A phenylalanine near the end of a helix marks one edge of the binding site on the phage gp6-like head-tail connector protein from Sphingomonas. Beside it lie an isoleucine and a pair of leucines, and the site continues along a helix face bearing serines and a threonine. This document compares variants of a nanobody (VHH) directed at that surface. All structures and binding outcomes are computed predictions, not measurements.

Target sequence: MAEIVSLATAREWLKVDDEISDSLLQSLISTAVQFVADYMERPLTGERGWPDGQLPPPVVHGIRVALIDLFNNPEDPFSNLTALTALVGPYSRPSVG

Starting nanobody: EVQLVESGGGLVQPGGSLRLSCAASGFTVRFYFMGWFRQAPGQEREFVAWISPFSGFTYYSDSAKGRFTISRDNAKNTVYLQMNSLKPEDTGVYFCAKVNWRSVYTGEGASWGQGTQVTVSS

Co-folded model of the target and the binder:
């Protein structure tokens, strides 16, 4: 199964090396991916998501934004969603009211 | 205001089981790393387990691994610690904590509950 974000990619995005363990970094990656999926109200991978995990580039960038926020703003994550909304909004499931 | 209330502690024989609960208010547990720590008399609080936001990735101390399970019920805004195969050295006050990725092991700057006593004796 193709990984949406590898540990190596995440380390490049965060500009970190051994400041964070693999297990803790994997937990941040998983958190960012799941948060974006929940925010968009649609799965990102699997039968009901994008085939082979090939996400639109703006959705990948949304995951990057979320991951950087988790890493750099640990006490108040996801407090400003303006950038995320602009990136992933066009690909999100319409809100049910 | 952030509030954490632990419950479920008690006296249990070696080999027994307990399930601790941590009811949270003033924040949504799903958005934060949550942890369990414990403190024996005369000792510093030590890390037991943490669970990550959203995905629920879990991690355990060496002493807890294989015996304890941290879990989360987002609908009840509650975190649990299932403790099996309890030993006398597990005796202590167990604290639920709202943490972040920098403090998952130390609890530095965490929001804490009042704690619940677990006593394992024959």
């Amino acid at each position: 199964m193709a990984e949406i974000v590898s540990l190596a990619t995440a380390r490049e995005w965060l500009k970190v090396d051994d400041e964070i363990s693999d297990s803790l970094l994997q937990s941040l990656i998983s958190t960012a991916v799941q948060f974006v999926a929940d925010y968009m109200e649609r799965p990102l991978t699997g039968e009901r998501g994008w085939p082979d995990g090939q996400l639109p580039p703006p959705v990948v960038h949304g995951i990057r934004v979320a991951l950087i926020d988790l890493f750099n703003n640990p006490e108040d994550p996801f407090s400003n969603l303006t950038a995320l909304t602009a990136l992933v909004g066009p690909y999100s499931r319409p809100s049910v009211g | 205001e952030v509030q954490l209330v632990e419950s479920g502690g008690g006296l249990v024989q070696p080999g027994g089981s307990l399930r601790l609960s941590c009811a949270a208010s003033g924040f949504t547990v799903r958005f934060y790393f949550m942890g369990w720590f414990r403190q024996a008399p005369g000792q510093e609080r030590e890390f037991v387990a943490w669970i990550s936001p959203f995905s629920g990735f879990t991690y355990y101390s060496d002493s807890a691994k294989g015996r304890f399970t941290i879990s989360r019920d987002n609908a009840k805004n509650t975190v649990y610690l299932q403790m099996n195969s309890l030993k006398p050295e597990d005796t202590g006050v167990y604290f639920c904590a709202k943490v972040n990725w920098r403090s998952v092991y130390t609890g530095e700057g965490a929001s804490w509950g009042q704690g619940t006593q677990v006593t394992v004796s024959s």

Residues are numbered sequentially along each chain, not by an antibody scheme. In the starting model, Trp101 of CDR3 lies against target Ile20, Leu24, Leu28 and Phe71. CDR2 follows the target helix from Ser23 to Phe35, while CDR1 places Phe33 on the leucines and Arg30 opposite target Asp38. Each candidate derives from the best design so far, called the incumbent, and its mutations carry forward only if it outranks that design.

The first candidate mutates tyrosine 32 to valine in CDR1. In silico, its affinity declines relative to the incumbent. The tyrosine only grazes target Glu75 and Pro77, and valine makes no stable contact. In CDR2, Phe54 loses target Phe78, and Phe57 replaces Ser55 against target Ser30, suggesting that the tyrosine helps position the neighbouring loop.

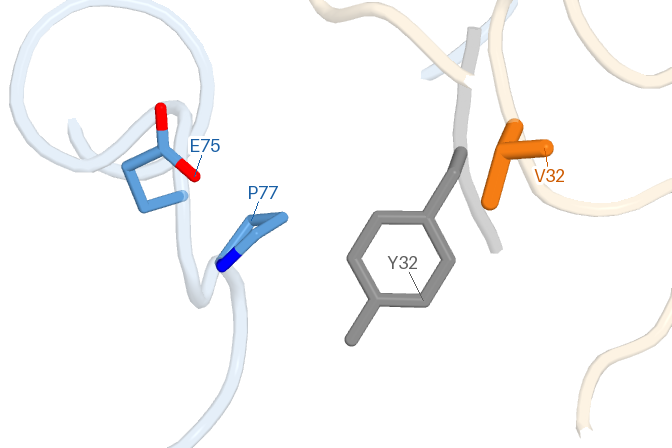
Tyrosine 32 to valine beside target Glu75 and Pro77, with the old side chain gray, the new one orange and target residues blue. Dashes in these pictures mark polar contacts in a single prediction; the text goes by what most predictions agree on, which may be fewer bonds.

The next mutation is phenylalanine 33 to arginine, also in CDR1. Set against the incumbent, this candidate is predicted to bind far more weakly. The ring rests on target Leu24 and Leu28, whereas the mutant has no reliable placement. A charged group is probably a poor partner for these leucines.

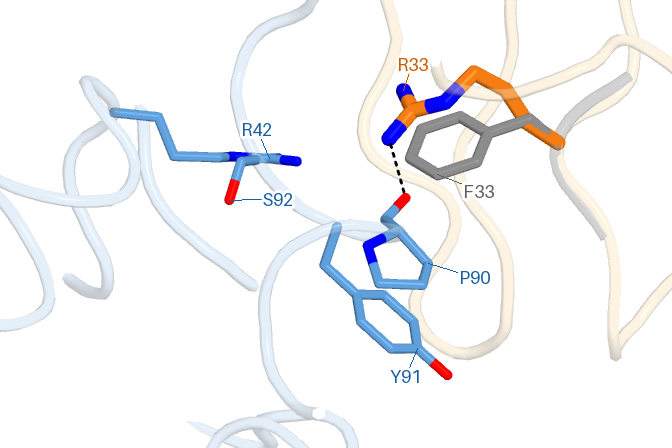
Phenylalanine 33 to arginine, with the old binder laid onto the new pose near target Arg42, Pro90, Tyr91 and Ser92.

In CDR2, serine 55 to leucine is paired with phenylalanine 57 to asparagine. The predicted effect on binding is unfavorable. In the incumbent, the serine meets target Ser30 and the phenylalanine covers target Gln26 and Ser27. The candidate's pose is uncertain, and neither mutation can be singled out.

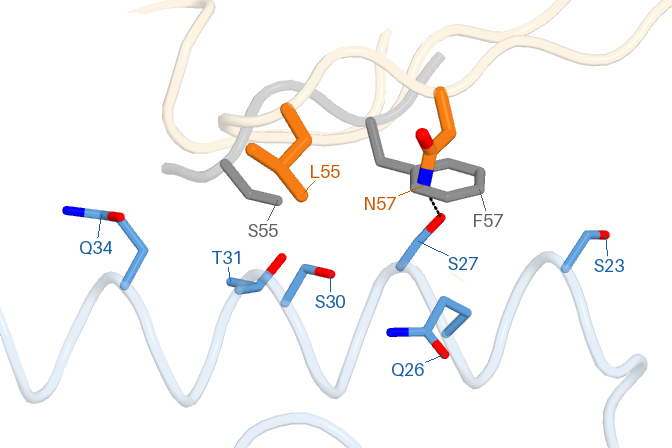
Serine 55 to leucine and phenylalanine 57 to asparagine, with target Gln26, Ser27, Ser30 and Thr31.

Another candidate combines arginine 30 to asparagine with tryptophan 101 to leucine. Its computed affinity falls far below the incumbent's. The arginine forms a salt bridge with target Asp38, and the tryptophan both covers the hydrophobic patch and hydrogen-bonds to the backbone of target Phe71. No dependable pose emerges without them, and this pairing alone cannot apportion the loss.

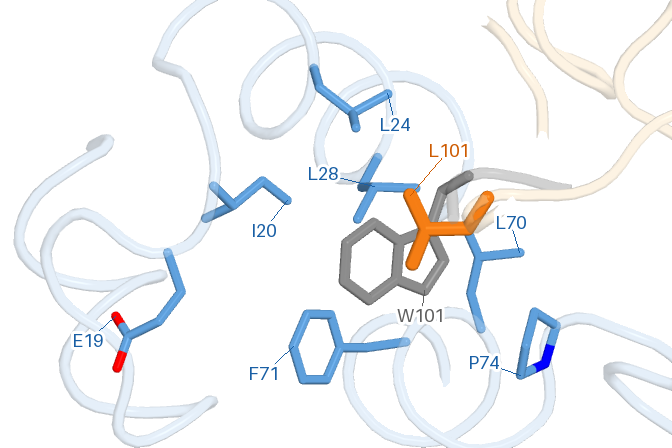
Tryptophan 101 to leucine among target Ile20, Leu24, Leu28 and Phe71.

Tryptophan 101 to isoleucine is tested alone. Compared with the incumbent, the variant is expected to bind much more weakly. Isoleucine is hydrophobic, but it lacks the indole's breadth and its hydrogen-bond donor, and the complex is no longer modelled with confidence. Hydrophobicity by itself appears insufficient here.

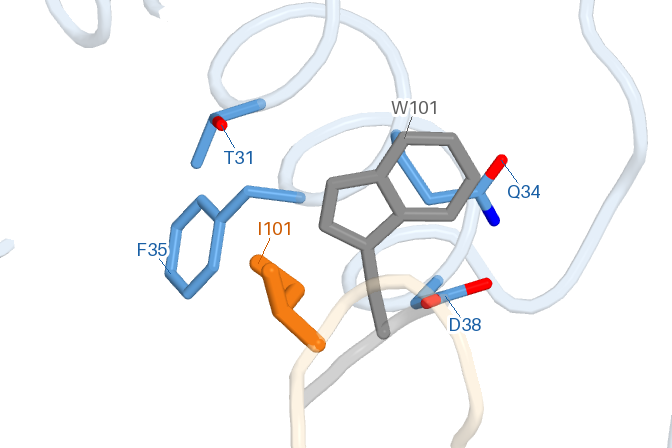
Tryptophan 101 to isoleucine, with the old binder laid onto the new pose near target Thr31, Gln34, Phe35 and Asp38.

Serine 52 to alanine follows in CDR2. Its modelled effect on binding is favorable, and it joins the incumbent. Both side chains only brush target Ser27 and Thr31, so the contacts do not explain the gain. One possibility is that the hydroxyl is partly buried without a good partner.

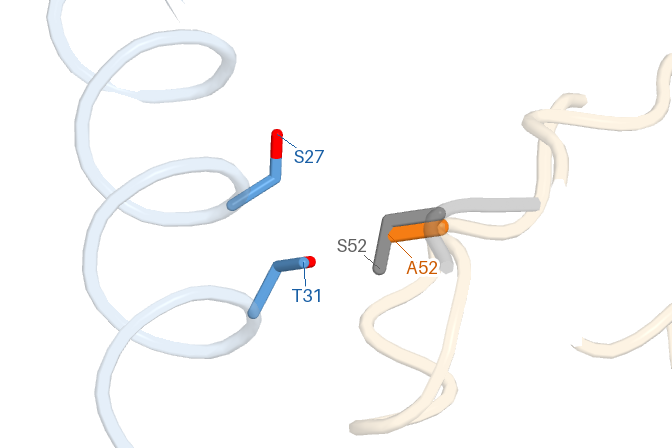
Serine 52 to alanine opposite target Ser27 and Thr31.

The adjacent mutation is proline 53 to asparagine. In silico, affinity drops sharply relative to the incumbent. The proline sits against target Thr31 and hydrogen-bonds to it through its own backbone, while the asparagine variant has no well-defined pose. The ring plausibly holds CDR2 in the shape these interactions require.

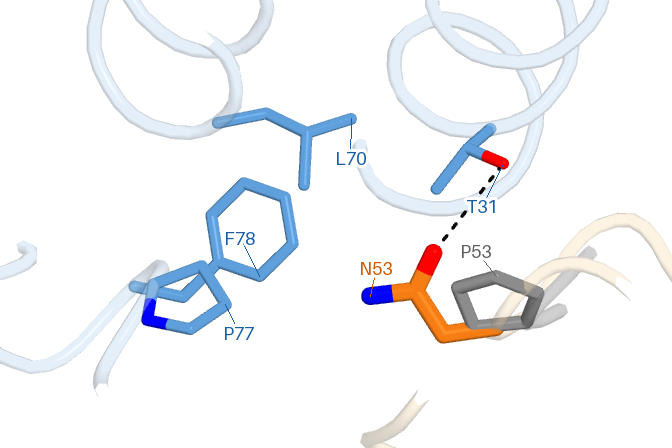
Proline 53 to asparagine with target Thr31, Leu70, Pro77 and Phe78.

Arginine 30 to histidine comes with phenylalanine 57 to proline. Against the incumbent, predicted binding is far weaker. Histidine gives up the salt bridge to target Asp38, and proline touches target Ser27 and Ser30 instead of Gln26 and Ser27. Elsewhere, binder Phe33 leaves target Leu24, binder Ser55 leaves target Ser30, and binder Pro53 loses its hydrogen bond to target Thr31. The new proline may distort CDR2, although its effect is not isolated.

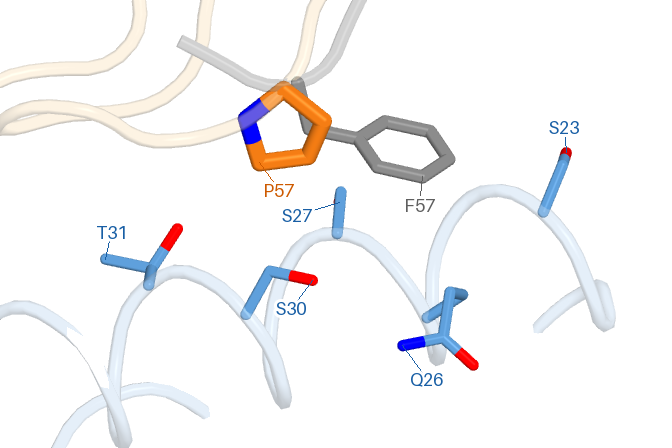
Phenylalanine 57 to proline along target Gln26, Ser27, Ser30 and Thr31.

The next candidate carries phenylalanine 33 to glycine. The predicted effect is strongly unfavorable. Glycine leaves no side chain to cover target Leu24 and Leu28, and no credible pose results. Together with the arginine variant, this suggests a need for nonpolar bulk.

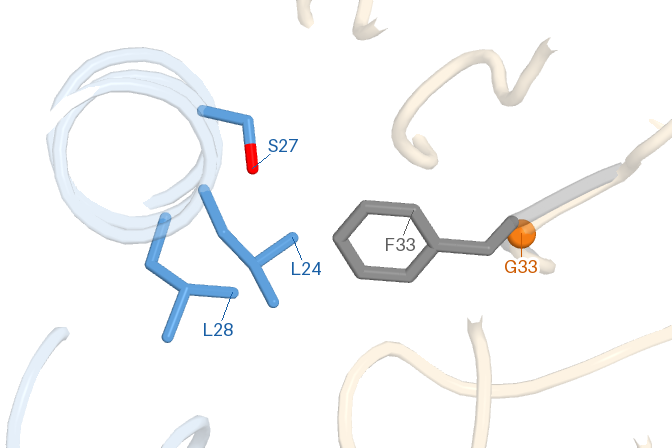
Phenylalanine 33 to glycine facing target Leu24, Ser27 and Leu28.

Phenylalanine 33 to histidine is combined with serine 55 to tyrosine. Modelled affinity declines steeply from the incumbent's. A more polar ring replaces the one on the target leucines, and a bulky residue replaces the serine beside target Ser30. The pose is unreliable and either change could be responsible, though the result fits the other substitutions at binder position 33.

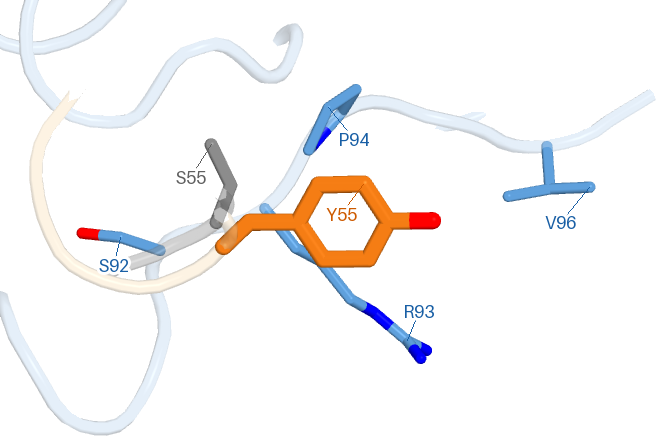
Serine 55 to tyrosine, with the old binder laid onto the new pose near target Ser92, Arg93, Pro94 and Val96.

Phenylalanine 57 to aspartate is tested alone. Relative to the incumbent, the variant is predicted to bind more tightly, and it takes over. Aspartate relinquishes target Gln26, stays against Ser27 and gains a hydrogen bond to Ser30. A short hydrogen-bond acceptor seems to suit this polar stretch better than a phenyl ring.

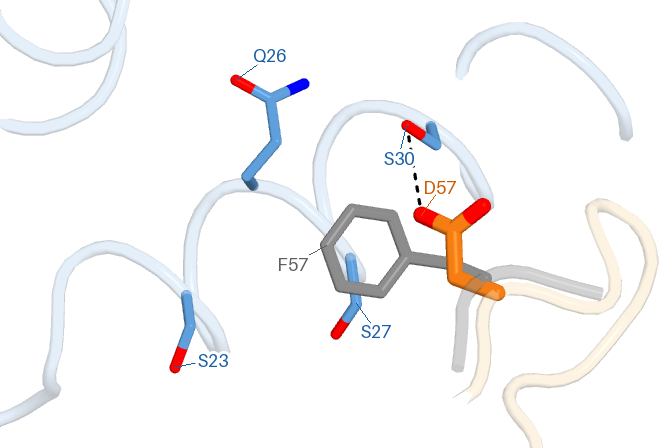
Phenylalanine 57 to aspartate beside target Ser23, Gln26, Ser27 and Ser30.

Alanine 52 to glycine is joined by arginine 102 to leucine in CDR3. The computed effect on binding is highly unfavorable. Only glancing contacts disappear, those of binder position 52 with target Thr31 and binder position 102 with target Phe71. These hardly explain so large a decline. Greater loop flexibility or the lost charge might contribute.

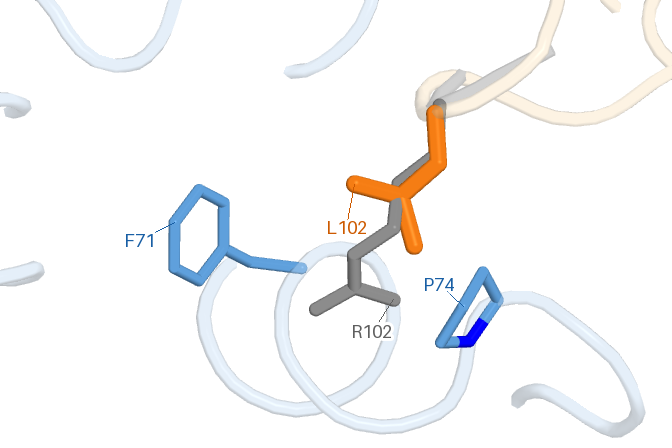
Arginine 102 to leucine near target Phe71 and Pro74.

Arginine 30 to asparagine now appears by itself. In silico, its affinity is on par with that of the incumbent, which is retained. Asparagine makes no persistent contact, so the salt bridge to target Asp38 appears dispensable. By inference, the earlier pairing with tryptophan 101 to leucine suffers mainly from losing the tryptophan, although the background differs.

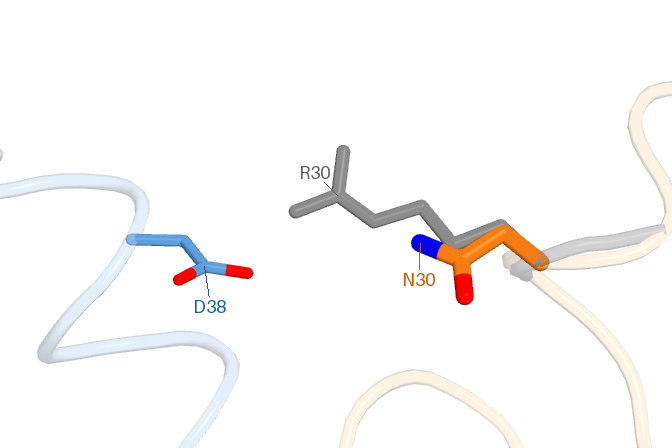
Arginine 30 to asparagine opposite target Asp38.

Phenylalanine 31 to arginine in CDR1 accompanies tyrosine 105 to phenylalanine in CDR3. This candidate is expected to bind more tightly than the incumbent, and both mutations carry forward. The arginine keeps light contact with target Pro77 and Phe78 and also skims Phe35. The new phenylalanine still grazes target Leu24 but no longer Ser23. Such marginal changes neither explain the gain nor assign it to one mutation.

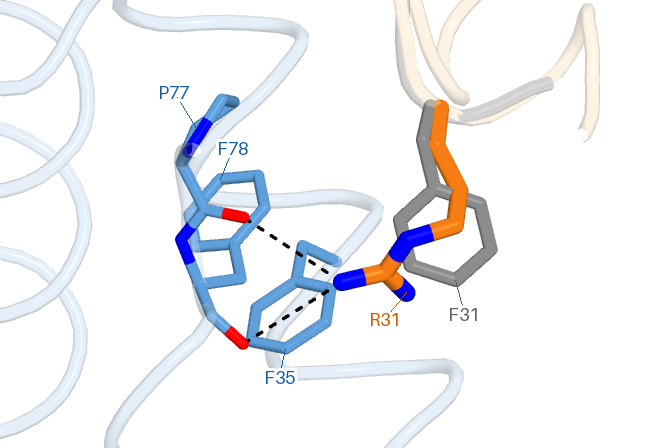
Phenylalanine 31 to arginine near target Phe35, Pro77 and Phe78.

Within CDR3, tryptophan 101 to phenylalanine is paired with phenylalanine 105 to arginine. The predicted effect is unfavorable. The smaller ring keeps the hydrophobic contacts and adds target Pro74, but loses the hydrogen bond to the backbone of target Phe71. Binder Arg102 takes up that bond, binder Phe33 gains target Ser27, and binder Arg105 just reaches target Ser21. An aromatic ring thus seems to preserve the pose, while the decline could stem from either mutation.

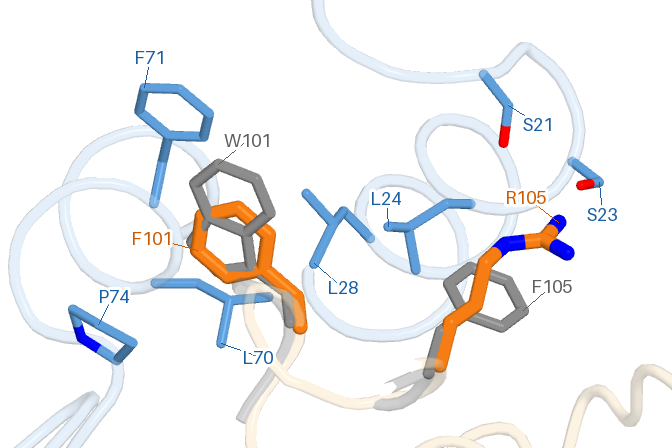
Tryptophan 101 to phenylalanine and phenylalanine 105 to arginine, with target Ser21, Leu24, Leu28, Phe71 and Pro74.

In CDR2, alanine 52 to tyrosine is combined with aspartate 57 to asparagine. Computed affinity is far lower than the incumbent's. The alanine lies close to target Ser27 and Thr31, and the aspartate bonds to target Ser30, but the candidate cannot be placed reliably. Crowding by tyrosine is plausible, though the asparagine may also contribute.

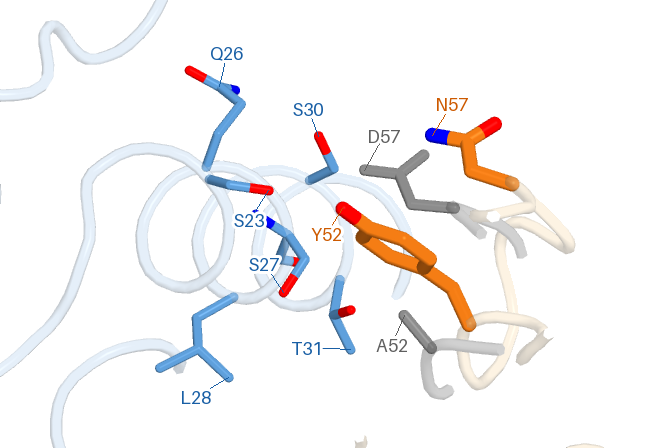
Alanine 52 to tyrosine and aspartate 57 to asparagine, with target Ser27, Leu28, Ser30 and Thr31.

The best design overall carries phenylalanine 31 to arginine, serine 52 to alanine, phenylalanine 57 to aspartate and tyrosine 105 to phenylalanine. Its predicted binding is far better than that of the start, and its interface is modelled with confidence.

Final nanobody: EVQLVESGGGLVQPGGSLRLSCAASGFTVRRYFMGWFRQAPGQEREFVAWIAPFSGDTYYSDSAKGRFTISRDNAKNTVYLQMNSLKPEDTGVYFCAKVNWRSVFTGEGASWGQGTQVTVSS

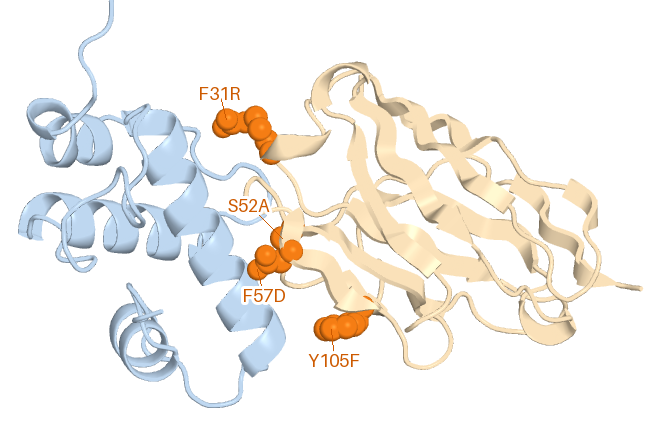
The final complex, with the target pale blue, the binder pale orange and side chains that differ from the start as orange spheres.

Against this target, the predictions favor aromatic cover for the hydrophobic patch. Binder position 33 does best as phenylalanine over target Leu24 and Leu28, and position 101 as tryptophan, which also bonds to the backbone of target Phe71. Along the polar helix face, they favor a compact CDR2 with alanine at 52, proline at 53 and aspartate at 57. Binder Tyr32 is worth keeping despite its slight contact, Arg31 and Phe105 are favored as a pair, and position 30 tolerates asparagine. Binder Trp50, Phe54, Tyr59, Asn100 and Val104 also carry the interface, but their alternatives are untested.

The predictions disfavor arginine or glycine at binder position 33, an aliphatic residue at 101 and asparagine at 53. Bulk at 52 or 55, glycine at 52, proline or asparagine at 57, leucine at 102 and arginine at 105 also warrant caution, although that evidence comes only from paired mutations.